# Refining a minibinder against the Veg protein

The target is the Veg protein from Clostridia, possibly a single domain of it: MKRNIGELNLVKEKISSLKGETVEMSINRGRKKIDNVSATVKDVYPSVFTVRIESARQPLQTFSYFDILCGNVKIQ

The starting design is a 71-residue minibinder: SELMRFYIRWAISNARNLLAQGKEEKVKAAAEAFVRAHLSRRRAERVIRKMRSGGMSAEEMIREIERIFLQ

In silico complex, binder last:
């Protein structure tokens, strides 16, 4: 719908405002597995962002603003 | 889907705006991050290796993303 552009811009602005902050995230991994994690917002790019998940040893994980828009990733 | 294709075009437009501002290295970093966000880890690493070993410009990286996601 035409509101998708406005919603993507609002998501981008929300994530940008959280840069450097630790948030609670819900991540839908598929197969009915949802991970609830504490993550720190790191890089904020025009269409995607990276987080460092506190419980993980792996490199930064990258999500899109589309993942937020469609509900696969939620900031709590 | 139509929504995903719309999102990809929106993302590419944002990247081209940055490139027009001369932010080539930021566009390259964003392109690699985009690939990591949208492909499996193994596929993303393969695409990123191609981009890096080929010495792709930011514009070439954007076109590679178009080829992968908008064909």
């Amino acid at each position: 719908m035409k509101r998708n552009i406005g919603e993507l811009n609002l998501v981008k602005e929300k994530i940008s405002s959280l840069k450097g902050e630790t948030v609670e995230m819900s991540i839908n991994r598929g197969r009915k597995k949802i991970d609830n994690v504490s993550a720190t917002v790191k890089d904020v790019y025009p269409s995607v962002f990276t987080v460092r998940i506190e419980s993980a040893r792996q490199p930064l994980q990258t999500f899109s603003y589309f993942d937020i828009l469609c509900g696969n990733v939620k900031i709590q | 889907s139509e929504l995903m294709r719309f999102y990809i075009r929106w993302a590419i437009s944002n990247a081209r705006n940055l490139l027009a501002q001369g932010k080539e290295e930021k566009v390259k970093a964003a392109a690699e991050a985009f690939v990591r966000a949208h492909l499996s880890r193994r596929r993303a690493e393969r695409v990123i290796r191609k981009m890096r070993s080929g010495g792709m410009s930011a514009e070439e990286m954007i076109r590679e993303i178009e080829r992968i996601f908008l064909q």

The target's site combines helical residues (Asn4, Ile5, Leu8, Asn9, Lys12, Tyr65, Phe66), strand residues (Val48, Thr62, Phe63, Ser64) and loop residues (Met1, Tyr45, Pro46, Ser47). The binder's first helix lies against the helical residues and reaches Pro46 and Ser47, while its second covers Tyr45 and part of the strands.

Every structure and outcome here is computed, not measured. Each mutant carries one replacement in the binder and is compared with the reference, the best design up to that point.

## 1. Alanine 11 to leucine

The verdict on alanine 11 to leucine is a predicted impairment of binding. In the reference, Ala11 of the first helix only grazes target Ser47. The mutant has no reliable pose, so its contacts are unknown, but there may be too little room for leucine.

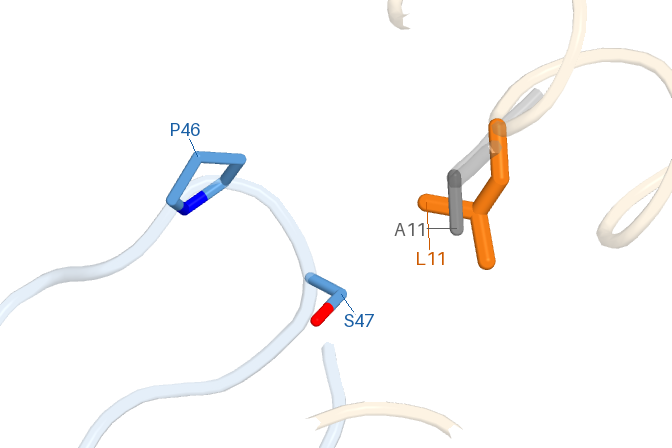
Alanine 11 to leucine near target Pro46 and Ser47, with the old side chain gray, the new one orange and target residues blue. The close-ups each come from a single predicted structure, whose polar contacts are dashed; the description keeps to bonds found in a majority of the models.

## 2. Tyrosine 7 to alanine

The short version for tyrosine 7 to alanine: likely worse binding. Tyr7, in the first helix, rests against target Leu8, Ser47, Ser64 and Phe66 and hydrogen-bonds to the Ser47 backbone. Alanine has neither ring nor hydroxyl, which probably explains why the mutant cannot be placed with confidence.

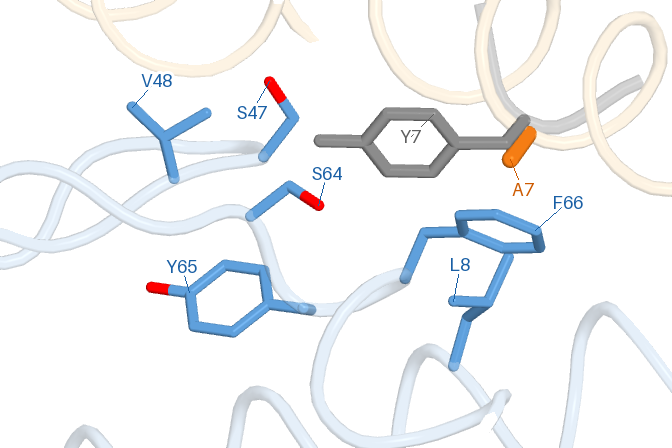
Tyrosine 7 to alanine among target Leu8, Ser47, Ser64 and Phe66.

## 3. Leucine 18 to valine

Changing leucine 18 to valine leaves predicted binding about as it is. Leu18, late in the first helix, leans on target Pro46. The shorter valine only brushes that ring, and binder Asn14 stops nestling against it too. These losses seem tolerable, and the reference keeps leucine.

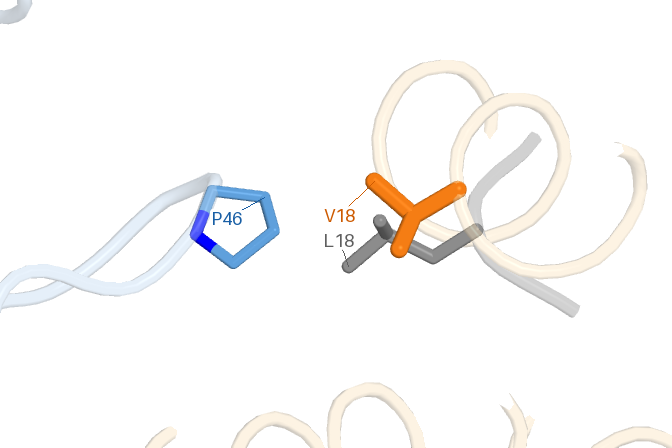
Leucine 18 to valine beside target Pro46.

## 4. Leucine 18 to histidine

My prediction is that leucine 18 to histidine greatly weakens binding. The contact with target Pro46 gives way to a complex with no dependable arrangement. A flat, polar ring may be a poor substitute where a branched hydrocarbon fits.

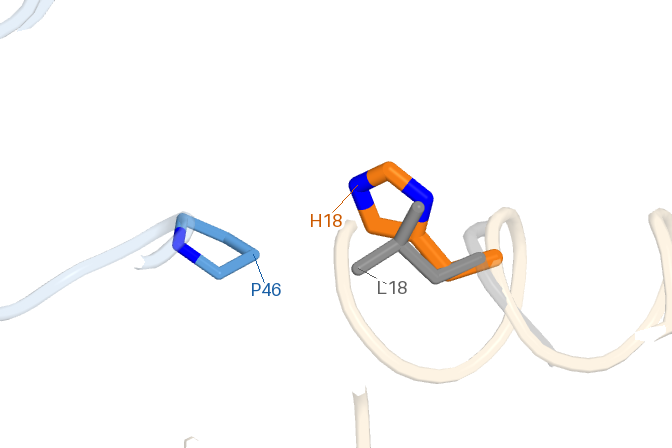
Leucine 18 to histidine, overlaid on the reference pose beside target Pro46.

## 5. Tryptophan 10 to arginine

Tryptophan 10 to arginine yields a severely impaired binder in the model. Trp10, midway along the first helix, spreads its rings across target Leu8, Lys12, Ser47 and Tyr65. No trustworthy pose emerges with arginine, which offers less nonpolar surface and would bring positive charge near Lys12.

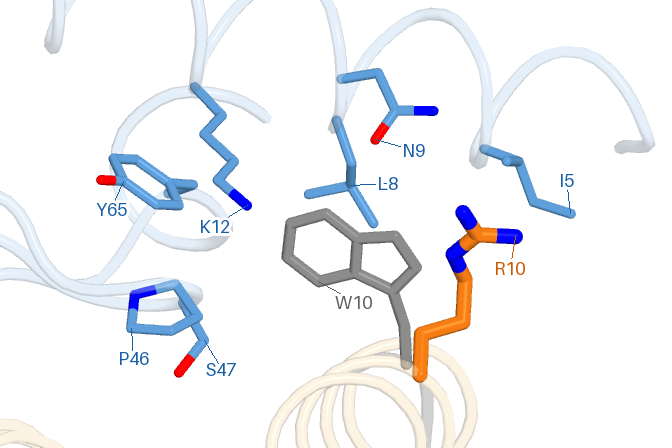
Tryptophan 10 to arginine, overlaid on the reference pose near target Leu8, Lys12, Ser47 and Tyr65.

## 6. Alanine 30 to glycine

For alanine 30 to glycine, expect much worse binding. Ala30 presents its methyl group from the second helix to target Tyr45, whereas the mutant finds no convincing position on the target. Glycine removes that methyl and tends to loosen helices, and either effect could be responsible.

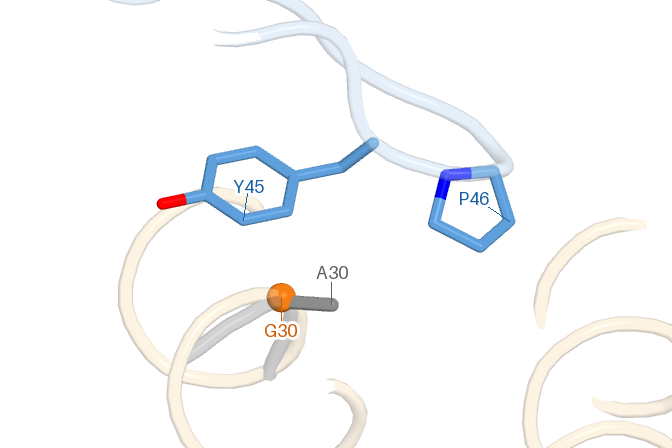
Alanine 30 to glycine, overlaid on the reference pose beside target Tyr45 and Pro46.

## 7. Leucine 18 to alanine

What leucine 18 to alanine does to predicted binding is weaken it sharply. The binder's placement, including its contact with target Pro46, becomes uncertain. Since valine is tolerated despite barely reaching Pro46, the missing hydrophobic bulk may also matter for the binder's own fold.

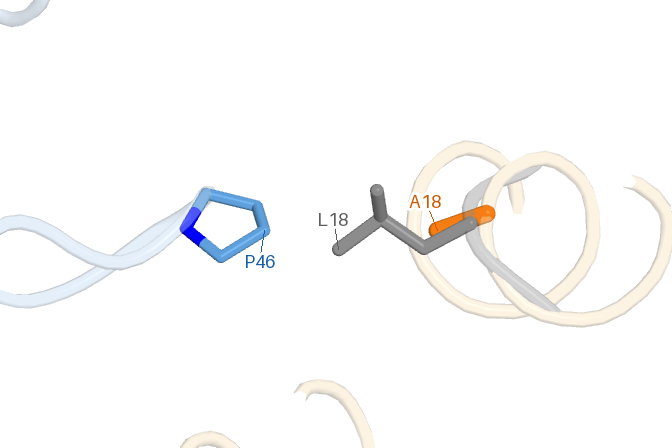
Leucine 18 to alanine, overlaid on the reference pose beside target Pro46.

## 8. Tryptophan 10 to lysine

My expectation is that tryptophan 10 to lysine weakens binding greatly. As with arginine, no well-defined complex forms. A narrow, flexible, charged chain seems unable to replace the broad surface that Trp10 lays over target Leu8 and Tyr65.

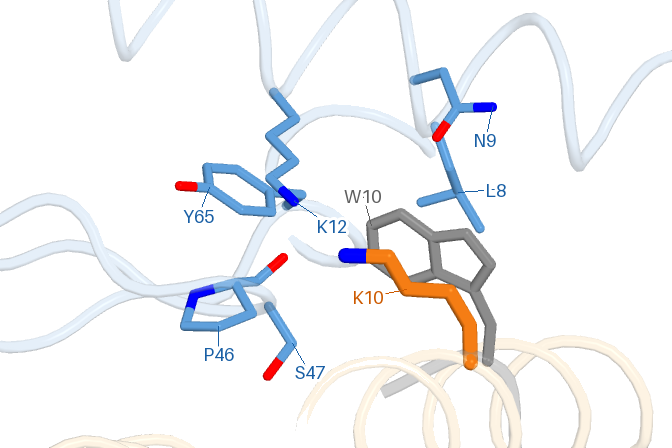
Tryptophan 10 to lysine, overlaid on the reference pose near target Leu8, Lys12, Ser47 and Tyr65.

## 9. Alanine 33 to serine

Alanine 33 to serine is predicted to give an impaired binder. Ala33, one turn beyond Ala30, also sits against target Tyr45, and the mutant's pose is unreliable. Serine is only a little larger, but its hydroxyl may be costly to bury, and it favors helices less.

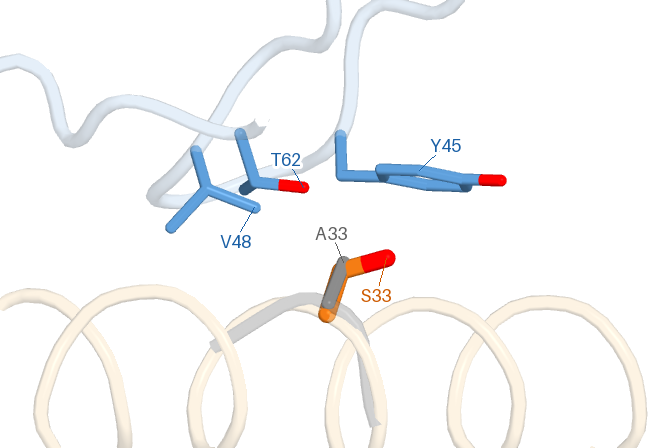
Alanine 33 to serine near target Tyr45, Val48 and Thr62.

## 10. Tryptophan 10 to tyrosine

In brief, tryptophan 10 to tyrosine likely means far worse binding. Even this uncharged aromatic fails to hold a clear pose over the patch around target Leu8 and Tyr65. Charge alone therefore cannot explain all the losses here, and tryptophan's size and shape appear to matter.

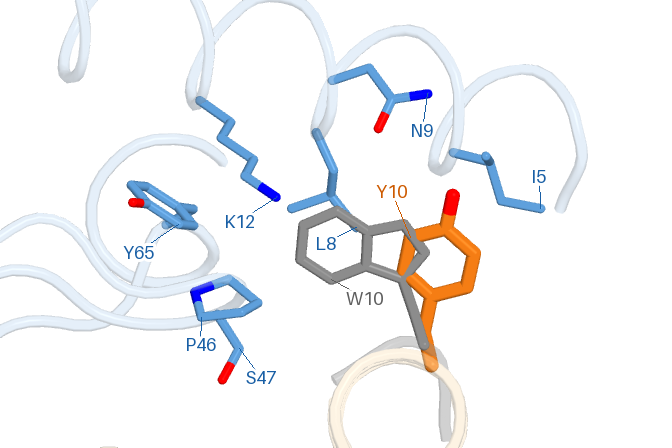
Tryptophan 10 to tyrosine near target Leu8, Lys12, Ser47 and Tyr65.

## 11. Phenylalanine 6 to leucine

The computed effect of phenylalanine 6 to leucine is to strengthen binding. Phe6, early in the first helix, touches target Asn4, Ile5 and Leu8. Leucine keeps Asn4 and Ile5 but trades Leu8 for Met1. Elsewhere, binder Leu3 gains target Leu69, and binder Ala30 gains target Pro46. The smaller hydrophobic side chain may let both helices settle more snugly. This mutant becomes the reference.

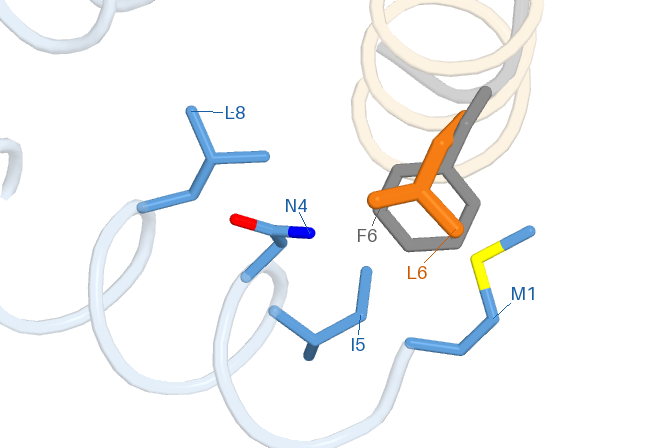
Phenylalanine 6 to leucine among target Met1, Asn4, Ile5 and Leu8.

## 12. Alanine 37 to methionine

My forecast is that alanine 37 to methionine weakens binding severely. Ala37, in the second helix, fits against the target's strands at Val48 and Thr62. The mutant cannot be positioned reliably, which suggests that the helix lies too close to accommodate a long side chain.

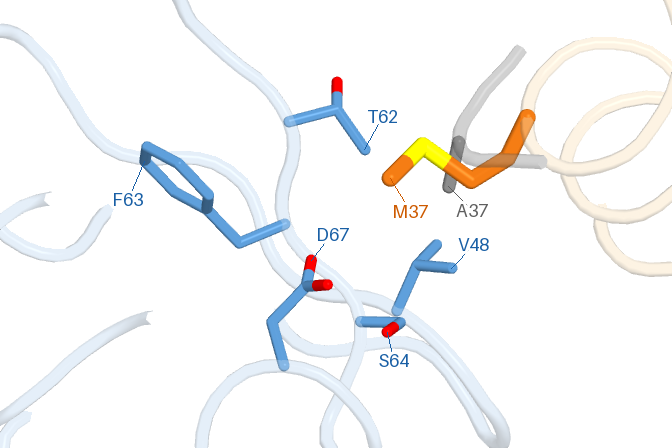
Alanine 37 to methionine near target Val48, Thr62, Phe63 and Ser64.

## 13. Alanine 11 to methionine

For alanine 11 to methionine, the computed verdict is a badly impaired binder. Alanine's light touch on target Ser47 gives way to an uncertain pose, as it does with leucine. Even a flexible chain seems too large, so a faint contact need not mean spare room.

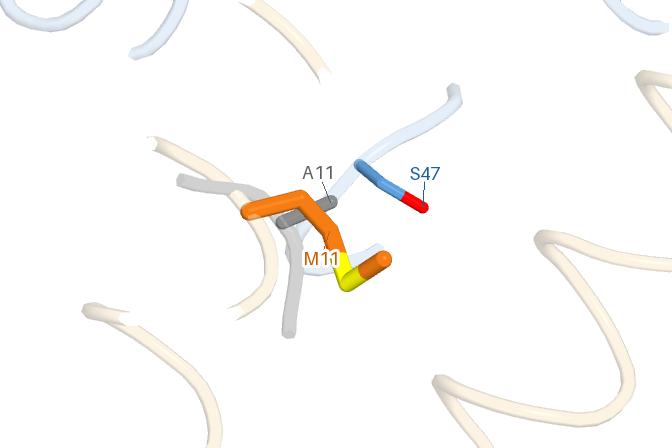
Alanine 11 to methionine beside target Ser47.

## 14. Leucine 18 to isoleucine

The short answer for leucine 18 to isoleucine: likely no real change in binding. Isoleucine preserves the contact with target Pro46, although binder Trp10 loses one that it has with target Asn9 in the current reference. Branched hydrophobic residues appear broadly interchangeable here, and Leu18 stays.

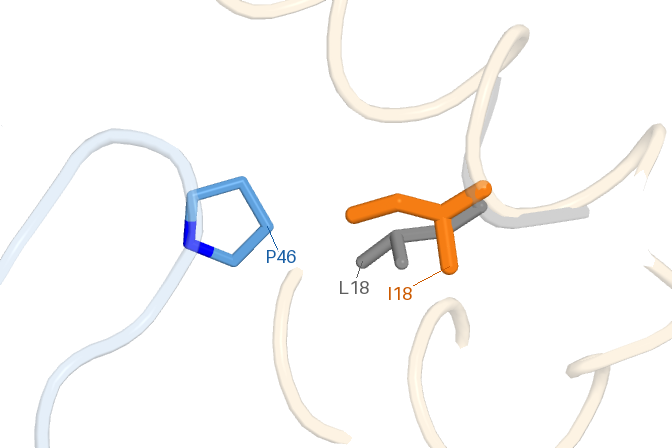
Leucine 18 to isoleucine beside target Pro46.

## 15. Lysine 26 to glutamate

What lysine 26 to glutamate does to modelled binding is strengthen it. Neither residue at this second-helix position touches the target steadily, so contacts do not explain the gain. Both proteins have more basic than acidic residues, and the charge reversal might ease repulsion or stabilize the helix. Glu26 joins Leu6 in the reference.

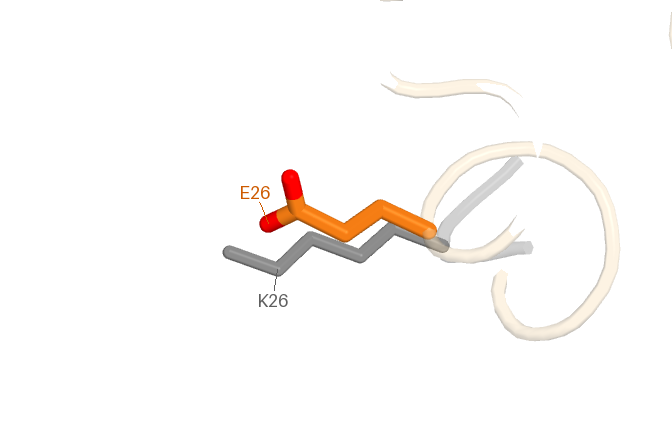
Lysine 26 to glutamate, with no target residue close enough to draw.

## 16. Alanine 33 to histidine

I predict that alanine 33 to histidine weakens binding greatly. Histidine keeps alanine's contact with target Tyr45 and adds a hydrogen bond to it, while binder Phe34 gains target Ser47. However, binder Tyr7 loses target Ser64, and binder Trp10 loses target Asn9 and Ser47. The bulky ring probably shifts the binder, disturbing its aromatic anchors at a cost the new bond cannot repay.

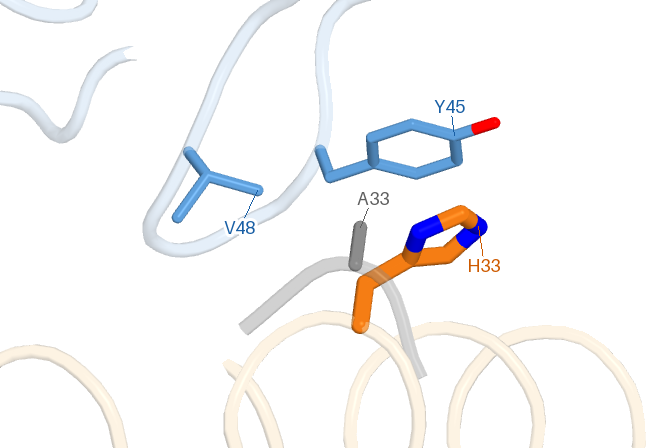
Alanine 33 to histidine near target Tyr45 and Val48.

## 17. Alanine 29 to proline

The predicted verdict on alanine 29 to proline is an improved binder. Both residues only skim target Tyr45 from the second helix, but in the mutant binder Asn14 rests against target Pro46 again. Proline usually disrupts helices, yet here its rigid backbone may favor a useful geometry, though the local contacts offer no explanation. Pro29 is carried forward.

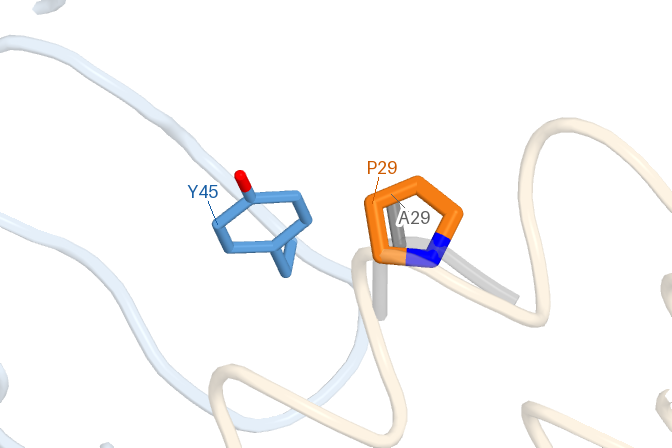
Alanine 29 to proline beside target Tyr45.

## What the target wants from a binder

The best design combines Leu6, Glu26 and Pro29. It has a confidently modelled interface and is predicted to bind far better than the starting design.

Its sequence is: SELMRLYIRWAISNARNLLAQGKEEEVKPAAEAFVRAHLSRRRAERVIRKMRSGGMSAEEMIREIERIFLQ

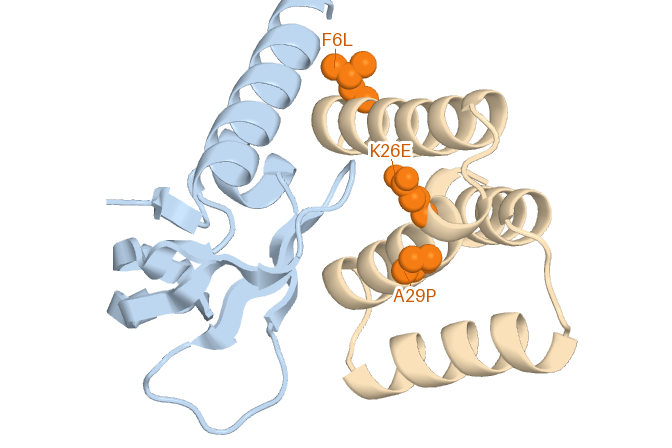
The final complex, with the target pale blue, the binder pale orange and the side chains that differ from the start as orange spheres.

The predictions favor two aromatic anchors on the binder's first helix. Tyr7 lies among target Leu8, Ser47, Ser64 and Phe66 and hydrogen-bonds to the Ser47 backbone. Trp10 now covers target Ile5, Leu8, Asn9, Lys12, Ser47 and Tyr65 and hydrogen-bonds to Asn9. Binder Leu3 and Met4 meet target Phe66, and binder Asn14 hydrogen-bonds to the backbone of target Pro46, though these three positions are untested.

Binder position 6 does better with leucine, which ends up against target Ile5, than with phenylalanine. Position 18 suits leucine, isoleucine or valine, even though it is not among the final design's main contacts. Glutamate at 26 and proline at 29 are favored with little or no direct contact.

Where the helices approach the target closely, the models prefer alanine: at binder position 11 near target Ser47, at 30 and 33 against target Tyr45, and at 37 against target Val48 and Thr62. They argue against adding bulk at 11, 33 or 37, using glycine at 30 or serine at 33, putting alanine or histidine at 18, and giving up either aromatic anchor.